# Interface substitutions in a minibinder against a putative nitroreductase

The starting design was a 64-residue minibinder that laid an N-terminal loop and two helices against a putative NAD(P)H nitroreductase from Gammaproteobacteria. All structures and binding outcomes described here were computed, and none was tested by experiment.

Target sequence: MNTVIELLQKRASSPKLDAPAPTDEEVEQILRCGLRAPDHGRLKPWRFHIVQGAQLAELGHLFADIAKERGESDAKVEKSRNMPLRAPLMIVATCHPYENSKIPVTEQILAVGAAIQNMQVAISSLGYSSIWRTGECAYEEKVKRAFDVPEQGEIVGFLYIGTPTITNHAPEVELDGYVKQWIKP

Starting binder sequence: SEFSFDTPEKVVKHIKIDADRIAKRLERVKKSKSGKPTELQQSWLNGSVASIRYLLKRLEELLQ

Predicted starting complex, target first:
């Protein structure tokens, strides 16, 4: 089995991501991999933000402020504050749709998702791990504005990146229930 | 978390990291044909400066 197939079948998210993060040069390599994703119409509907260093804490404060404005409990406010601090690096992937294109917005979002997946493969090949998350914060207007996302745009993912502190084993894949031969009805 | 910046040691460590990032980026800019940062290089510089600004404020709070 070749190295690429092995990587794709064995890659698993890690719940705990510590320093070191990828170097700044490695981050640029990861992003170059993401920008090679298949992209219907070559629209390039993706935008990325790198969140690192103290900006992780600033983003945590933004999440906490939103939770507080919504009347959430003190525990939820602090959970929100700590959410970006779980990894030493975050890449935020967003979709900026081209509304005057015949390419549906769903396919433009899928191109951003393909970019994220390319980046996760590249991250693993470099010896790091990552988790792709969304949650309530991905849909908050204040968060979207903080990442320059237009009204029709979406935050497709918060990609947390770091050095895994435990090794997760990829679960064995079951094809039954998910794969069929197509037979014309 | 190291990124809670709850001790002066953690804060100073990260100030040094950000300063080093700035120094390395400025050296690359000097070696470029234009001698001026690209938009992406300016963005890397801006991020490091913003981080140091936060860290300096945090350090002042911790030293009170």
């Amino acid at each position: 089995m070749n190295t690429v197939i092995e990587l794709l079948q064995k890659r698993a998210s890690s719940p705990k991501l510590d320093a070191p993060a990828p170097t700044d040069e490695e981050v640029e390599q990861i992003l170059r991999c993401g920008l090679r994703a298949p992209d219907h119409g070559r629209l390039k509907p993706w935008r990325f933000h790198i969140v690192q260093g103290a900006q992780l804490a600033e983003l945590g404060h933004l999440f906490a402020d939103i939770a507080k404005e919504r009347g959430e409990s003190d525990a939820k406010v602090e959970k929100s504050r700590n959410m970006p601090l779980r990894a030493p690096l975050m890449i935020v992937a967003t979709c900026h749709p081209y509304e005057n294109s015949k390419i549906p917005v769903t396919e433009q979002i899928l191109a951003v998702g393909a970019a994220i997946q390319n980046m996760q493969v590249a991250i693993s090949s470099l010896g790091y791990s990552s988790i792709w998350r969304t949650g309530e914060c991905a849909y908050e207007e204040k968060v979207k504005r903080a990442f320059d996302v237009p009204e029709q745009g979406e935050i497709v993912g918060f990609l947390y990146i770091g050095t895994p502190t435990i090794t997760n084993h990829a679960p064995e894949v079951e094809l039954d229930g998910y794969v069929k031969q197509w037979i014309k009805p | 978390s190291e990124f809670s910046f709850d001790t002066p040691e953690k804060v100073v460590k990260h100030i040094k990291i950000d300063a080093d990032r700035i120094a390395k980026r400025l050296e690359r800019v000097k070696k470029s044909k234009s001698g001026k940062p690209t938009e992406l290089q300016q963005s890397w510089l801006n991020g490091s400066v913003a981080s140091i600004r936060y860290l300096l404020k945090r350090l002042e709070e911790l030293l009170q």

The binder's loop followed a largely nonpolar patch, placing Phe3 against the target's Leu56 and Pro88, and Phe5 against its Gly53, Ala54 and Ala57. From the first helix, Arg21 and Arg25 formed salt bridges with the target's Asp24 and Glu28, respectively. The second helix stretched from Trp44, beside those same acids, to Tyr54, which hydrogen-bonded to the target's His61.

## The loop and its neighbouring helices

The first mutant combined F3M and R25Y, replacing the ring on the target's Leu56 and Pro88 and the arginine paired with its Glu28. It was predicted to diminish binding. Met3 kept the ring's partners and added the target's Leu85, but Tyr25 only grazed the acids. New salt bridges from the binder's Lys24 apparently did not offset the combined losses.

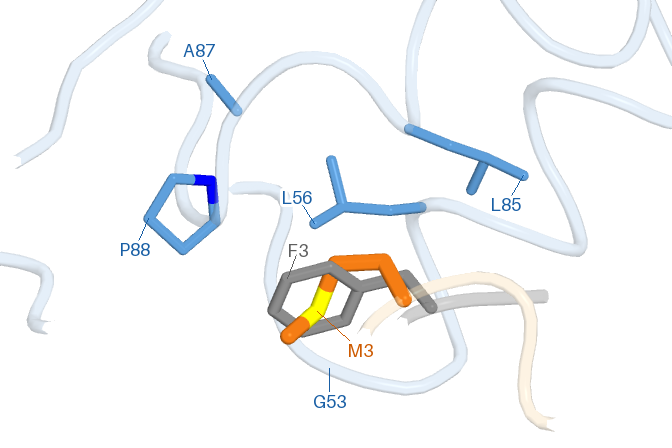
F3M is shown near the target's Leu56, Leu85 and Pro88, with the old side chain in gray, the new one in orange and target residues in blue. Each close-up shows one of several predicted models, with close polar atoms joined by dashes; the text follows the consensus of the predictions, so the two can differ.

F3Y altered the same ring, while L40Y replaced a leucine that scarcely reached the target's Glu28. This pair was expected to enhance affinity and became the best design so far. Tyr3 added the target's Gly53 and Leu85 to the existing contacts, and Tyr40 settled against Glu28 as the binder's Trp44 lost its hold there. Broader packing at either position could explain the gain.

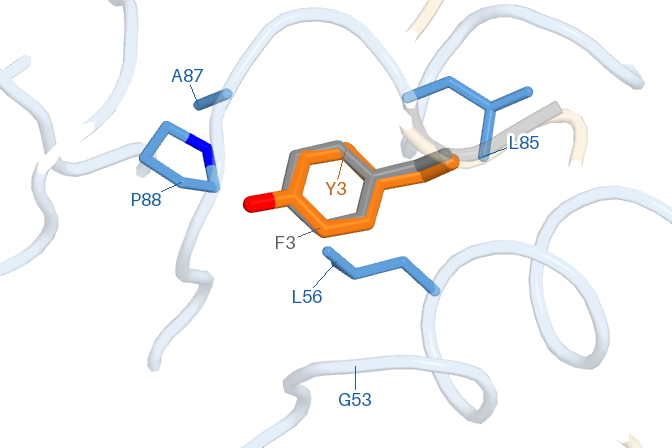
F3Y is shown among the target's Gly53, Leu56, Leu85 and Pro88.

Y3H and R21Y then replaced the newly packed loop tyrosine and the arginine that contacted the target's Asp24 and Gln52. Predicted binding diminished sharply. The mutant could not be placed reliably on the target, so no contacts were available to explain the result, although shrinking a ring and removing a charge could both have been costly.

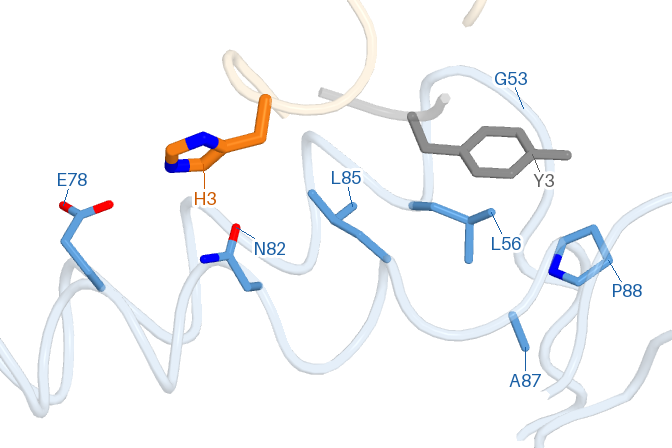
Y3H is overlaid on the earlier design's pose, near the target's Leu56, Leu85 and Pro88.

S4W and F5Y changed a serine that brushed the target's Leu85 and the phenylalanine on its Gly53, Ala54 and Ala57. They were expected to reduce affinity. Trp4 reached the target's Asn82 and Tyr5 made backbone hydrogen bonds, but the binder's Ser1 lost Leu85 and its Tyr3 lost Gly53. The added bulk may have unseated the loop.

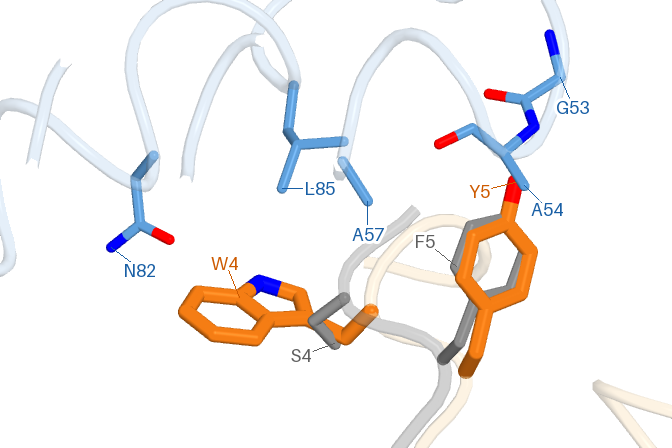
S4W and F5Y are shown with the target's Gly53, Ala54, Ala57, Asn82 and Leu85.

## The helical face and the acidic patch

R28H replaced an arginine paired with the target's Glu28, and Y54K a tyrosine spread over its Ala54, Ala57, Glu58 and His61. The mutant was predicted to diminish binding. His28 made little contact, and Lys54 engaged only the target's Glu58. That new salt bridge was probably a poor exchange for the old one and a well-packed ring.

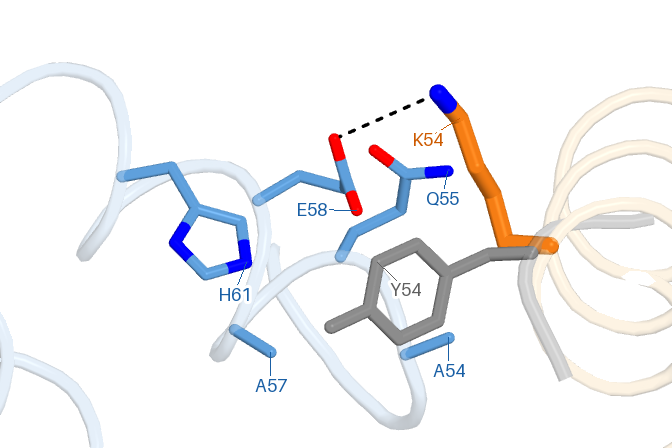
Y54K is shown beside the target's Ala54, Ala57, Glu58 and His61.

S4K was paired with R25Y. In the best design so far, Ser4 and Arg25 only skimmed the target's Leu85 and Glu28, respectively. The substitutions were predicted to boost binding, and both were kept. Neither new side chain made much contact, but the binder's Lys24 gained salt bridges with the target's Asp24 and Glu25, suggesting an indirect benefit. Unlike in the first mutant, Arg25 had no salt bridge to lose.

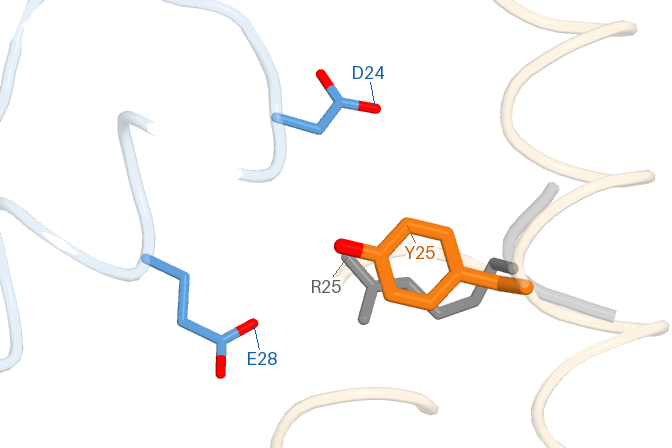
R25Y is shown near the target's Asp24 and Glu28.

S1N changed a serine hydrogen-bonded to the backbone of the target's Leu85, and W44R a tryptophan resting on its Asp24, Val27, Ile50 and Gln52. This mutant was expected to enhance affinity and was carried forward. Asn1 kept the hydrogen bond and added packing. Arg44 still touched the target's Ile50 while forming a salt bridge with Asp24 and a hydrogen bond with Gln52, so its long stem and charged tip plausibly suited this mixed surface. The binder's Gly47 backbone also gained a hydrogen bond to the target's Gln55, while its Ser51 lost one to Ala54.

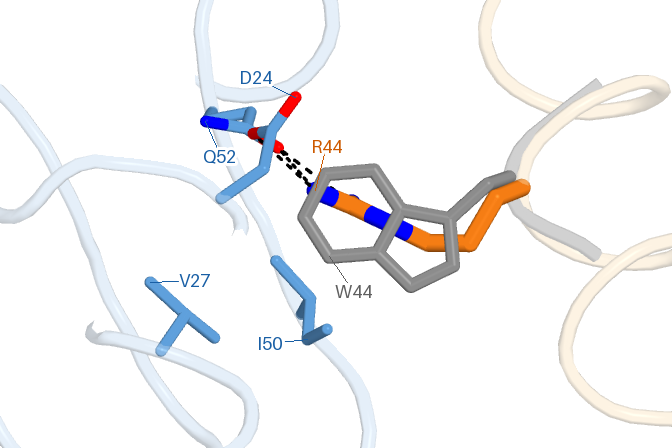
W44R is shown with the target's Asp24, Val27, Ile50 and Gln52.

## The surface around the target's Ala54 and Gln55

G47L and Y54V replaced that glycine and the tyrosine bonded to the target's His61. They were expected to reduce affinity greatly. Leu47 lay against the target's Gln52 and Gln55 without the backbone bond, Val54 retained only Glu58, and contacts with the target's Glu28 fell away. Adding bulk at one point and removing it at another may have shifted the helix.

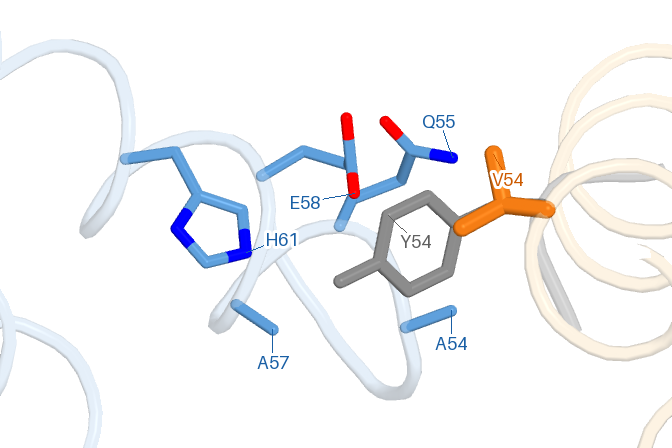
Y54V is shown near the target's Ala54, Ala57, Glu58 and His61.

F5L removed the ring covering the target's Gly53, Ala54 and Ala57, and K24V the lysine bridging its Asp24 and Glu25. Predicted binding diminished. Leu5 reached only Ala54, and Val24 made no lasting contact, so lost coverage and lost charge pairing were both plausible causes.

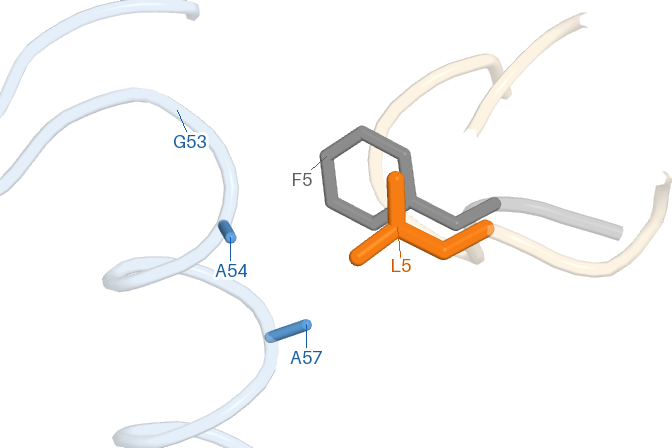
F5L is shown against the target's Gly53, Ala54 and Ala57.

R28Q replaced an arginine that by then bridged the target's Glu25 and Glu28, and S51M a serine lightly touching its Ala54 and Gln55. The pair was expected to reduce affinity. Met51 packed along the target from Gln52 to Gln55, but Gln28 formed no salt bridges and the binder's Gly47 lost its hydrogen bond. The extra packing apparently could not compensate.

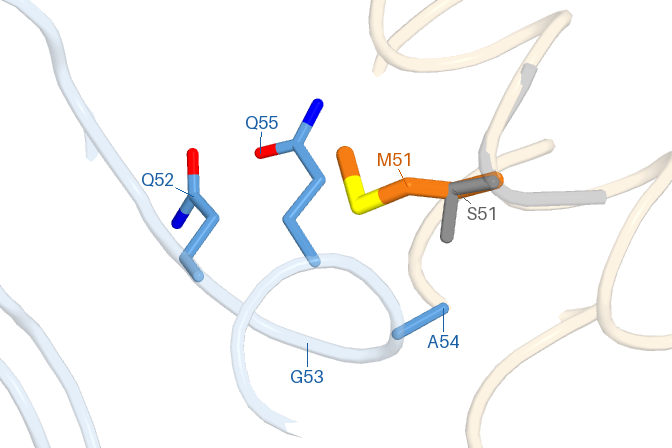
S51M is shown beside the target's Gln52, Gly53, Ala54 and Gln55.

F5E and R21L altered the ring on the target's glycine and alanine patch and the arginine paired with its Asp24. They were predicted to diminish binding substantially. Glu5 touched only the target's Ala57, and Leu21 met Asp24 without a salt bridge. A carboxylate was probably ill suited to that nonpolar patch, though its effect was not isolated.

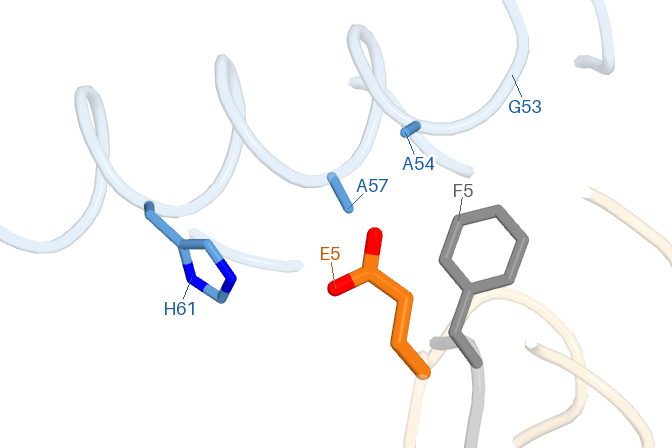
F5E is shown with the target's Gly53, Ala54, Ala57 and His61.

Y3I replaced the tyrosine spanning the target's Gly53, Leu56, Leu85 and Pro88, while S51N changed the serine near its Gln55. Expected affinity was reduced. Asn51 gained hydrogen bonds to the target's Gln52 and Gln55, but Ile3 held only the leucines, and the binder's Gly47 again lost its bond. A branched side chain seemed unable to match the ring's reach.

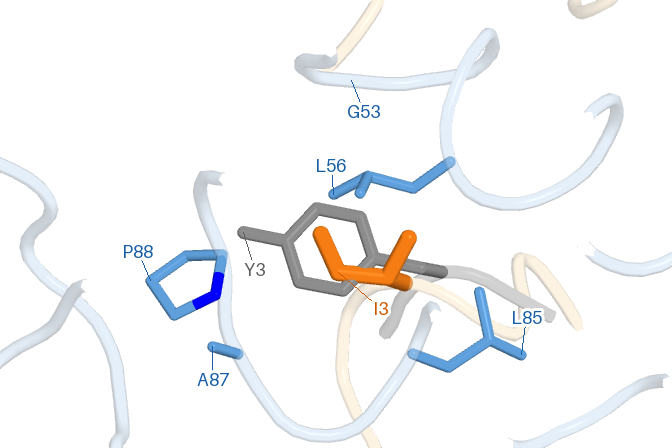
Y3I is shown among the target's Gly53, Leu56, Leu85 and Pro88.

Y3I was next combined with G47S, at the glycine bonded to the target's Gln55. This mutant was also predicted to diminish binding. Ile3 showed the same narrowed footprint, and Ser47 merely grazed Gln55. Because both Y3I mutants lost the backbone bond, neither isolated the cost of removing the ring.

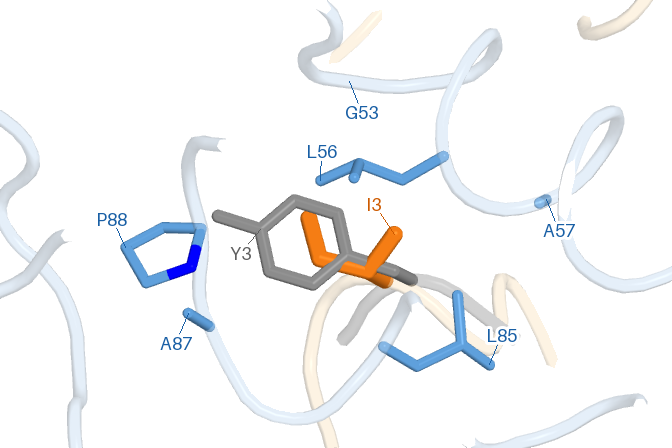
Y3I is shown with the target's Gly53, Leu56, Ala57, Leu85 and Pro88.

## The surface around the target's Glu28 and Ile50

K4S changed a lysine loosely touching the target's Asn82 and Leu85, and Y40F a tyrosine lying on its Glu28 and Ile50. Predicted binding was essentially unchanged, and the pair was not adopted. Phe40 preserved the packing and Ser4 remained peripheral, suggesting that neither the tyrosine hydroxyl nor the lysine charge mattered much.

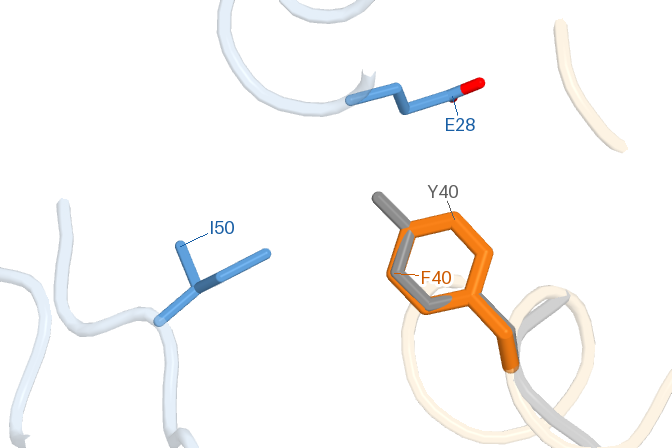
Y40F is shown beside the target's Glu28 and Ile50.

K24N and R44Q replaced the lysine paired with the target's Asp24 and Glu25 and the arginine engaging its Asp24, Ile50 and Gln52. They were expected to reduce affinity. Both amides made only faint contact, consistent with the acidic patch preferring longer, positively charged partners.

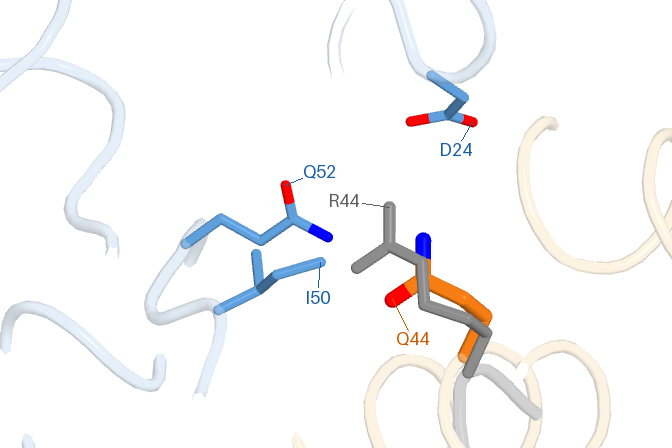
R44Q is shown near the target's Asp24, Ile50 and Gln52.

N1M changed the asparagine bonded to the target's Leu85 backbone, and Y40H the ring on its Glu28 and Ile50. The mutant was predicted to diminish binding markedly. Met1 packed without the hydrogen bond, while His40 bonded to Glu28 but gave up its packing. The binder's Tyr3 also left the target's Gly53 and Leu56, suggesting a wider disturbance.

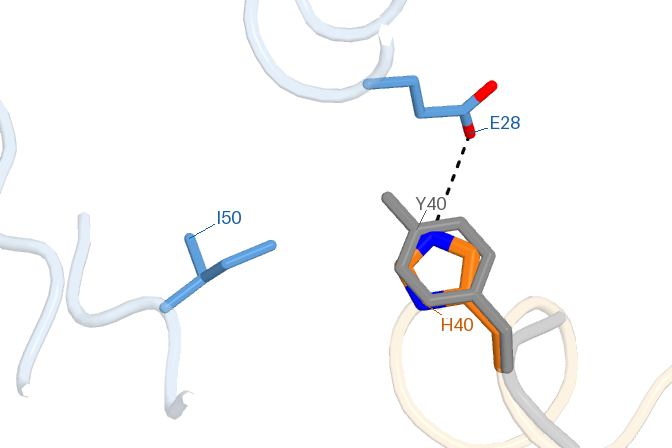
Y40H is shown with the target's Glu28 and Ile50.

## The whole interface

The best design overall carried S1N, F3Y, S4K, R25Y, L40Y and W44R. Its interface was modelled with confidence, and together these substitutions were expected to enhance affinity greatly over the start.

Final binder sequence: NEYKFDTPEKVVKHIKIDADRIAKYLERVKKSKSGKPTEYQQSRLNGSVASIRYLLKRLEELLQ

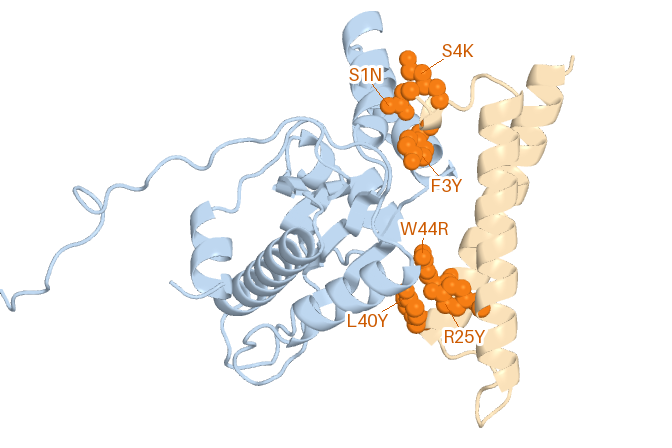
The final complex is shown with the target in pale blue, the binder in pale orange and the side chains that differ from the start as orange spheres.

Because substitutions came in pairs, preferences at single positions remained inferences. The predictions favored aromatic rings at binder positions 3, 5, 40 and 54: tyrosine at 3 over the target's Leu56, Leu85 and Pro88, phenylalanine at 5 on its glycine and alanine patch, either ring at 40 against its Glu28 and Ile50, and tyrosine at 54 beside its His61. They also favored long, positive side chains at binder positions 21, 24, 28 and 44, facing the target's Asp24, Glu25 and Glu28, along with asparagine at 1 and glycine at 47 for their hydrogen bonds. They disfavored shrinking those rings, neutralizing those charges or crowding binder positions 47 and 51, even when the replacement made new contacts of its own.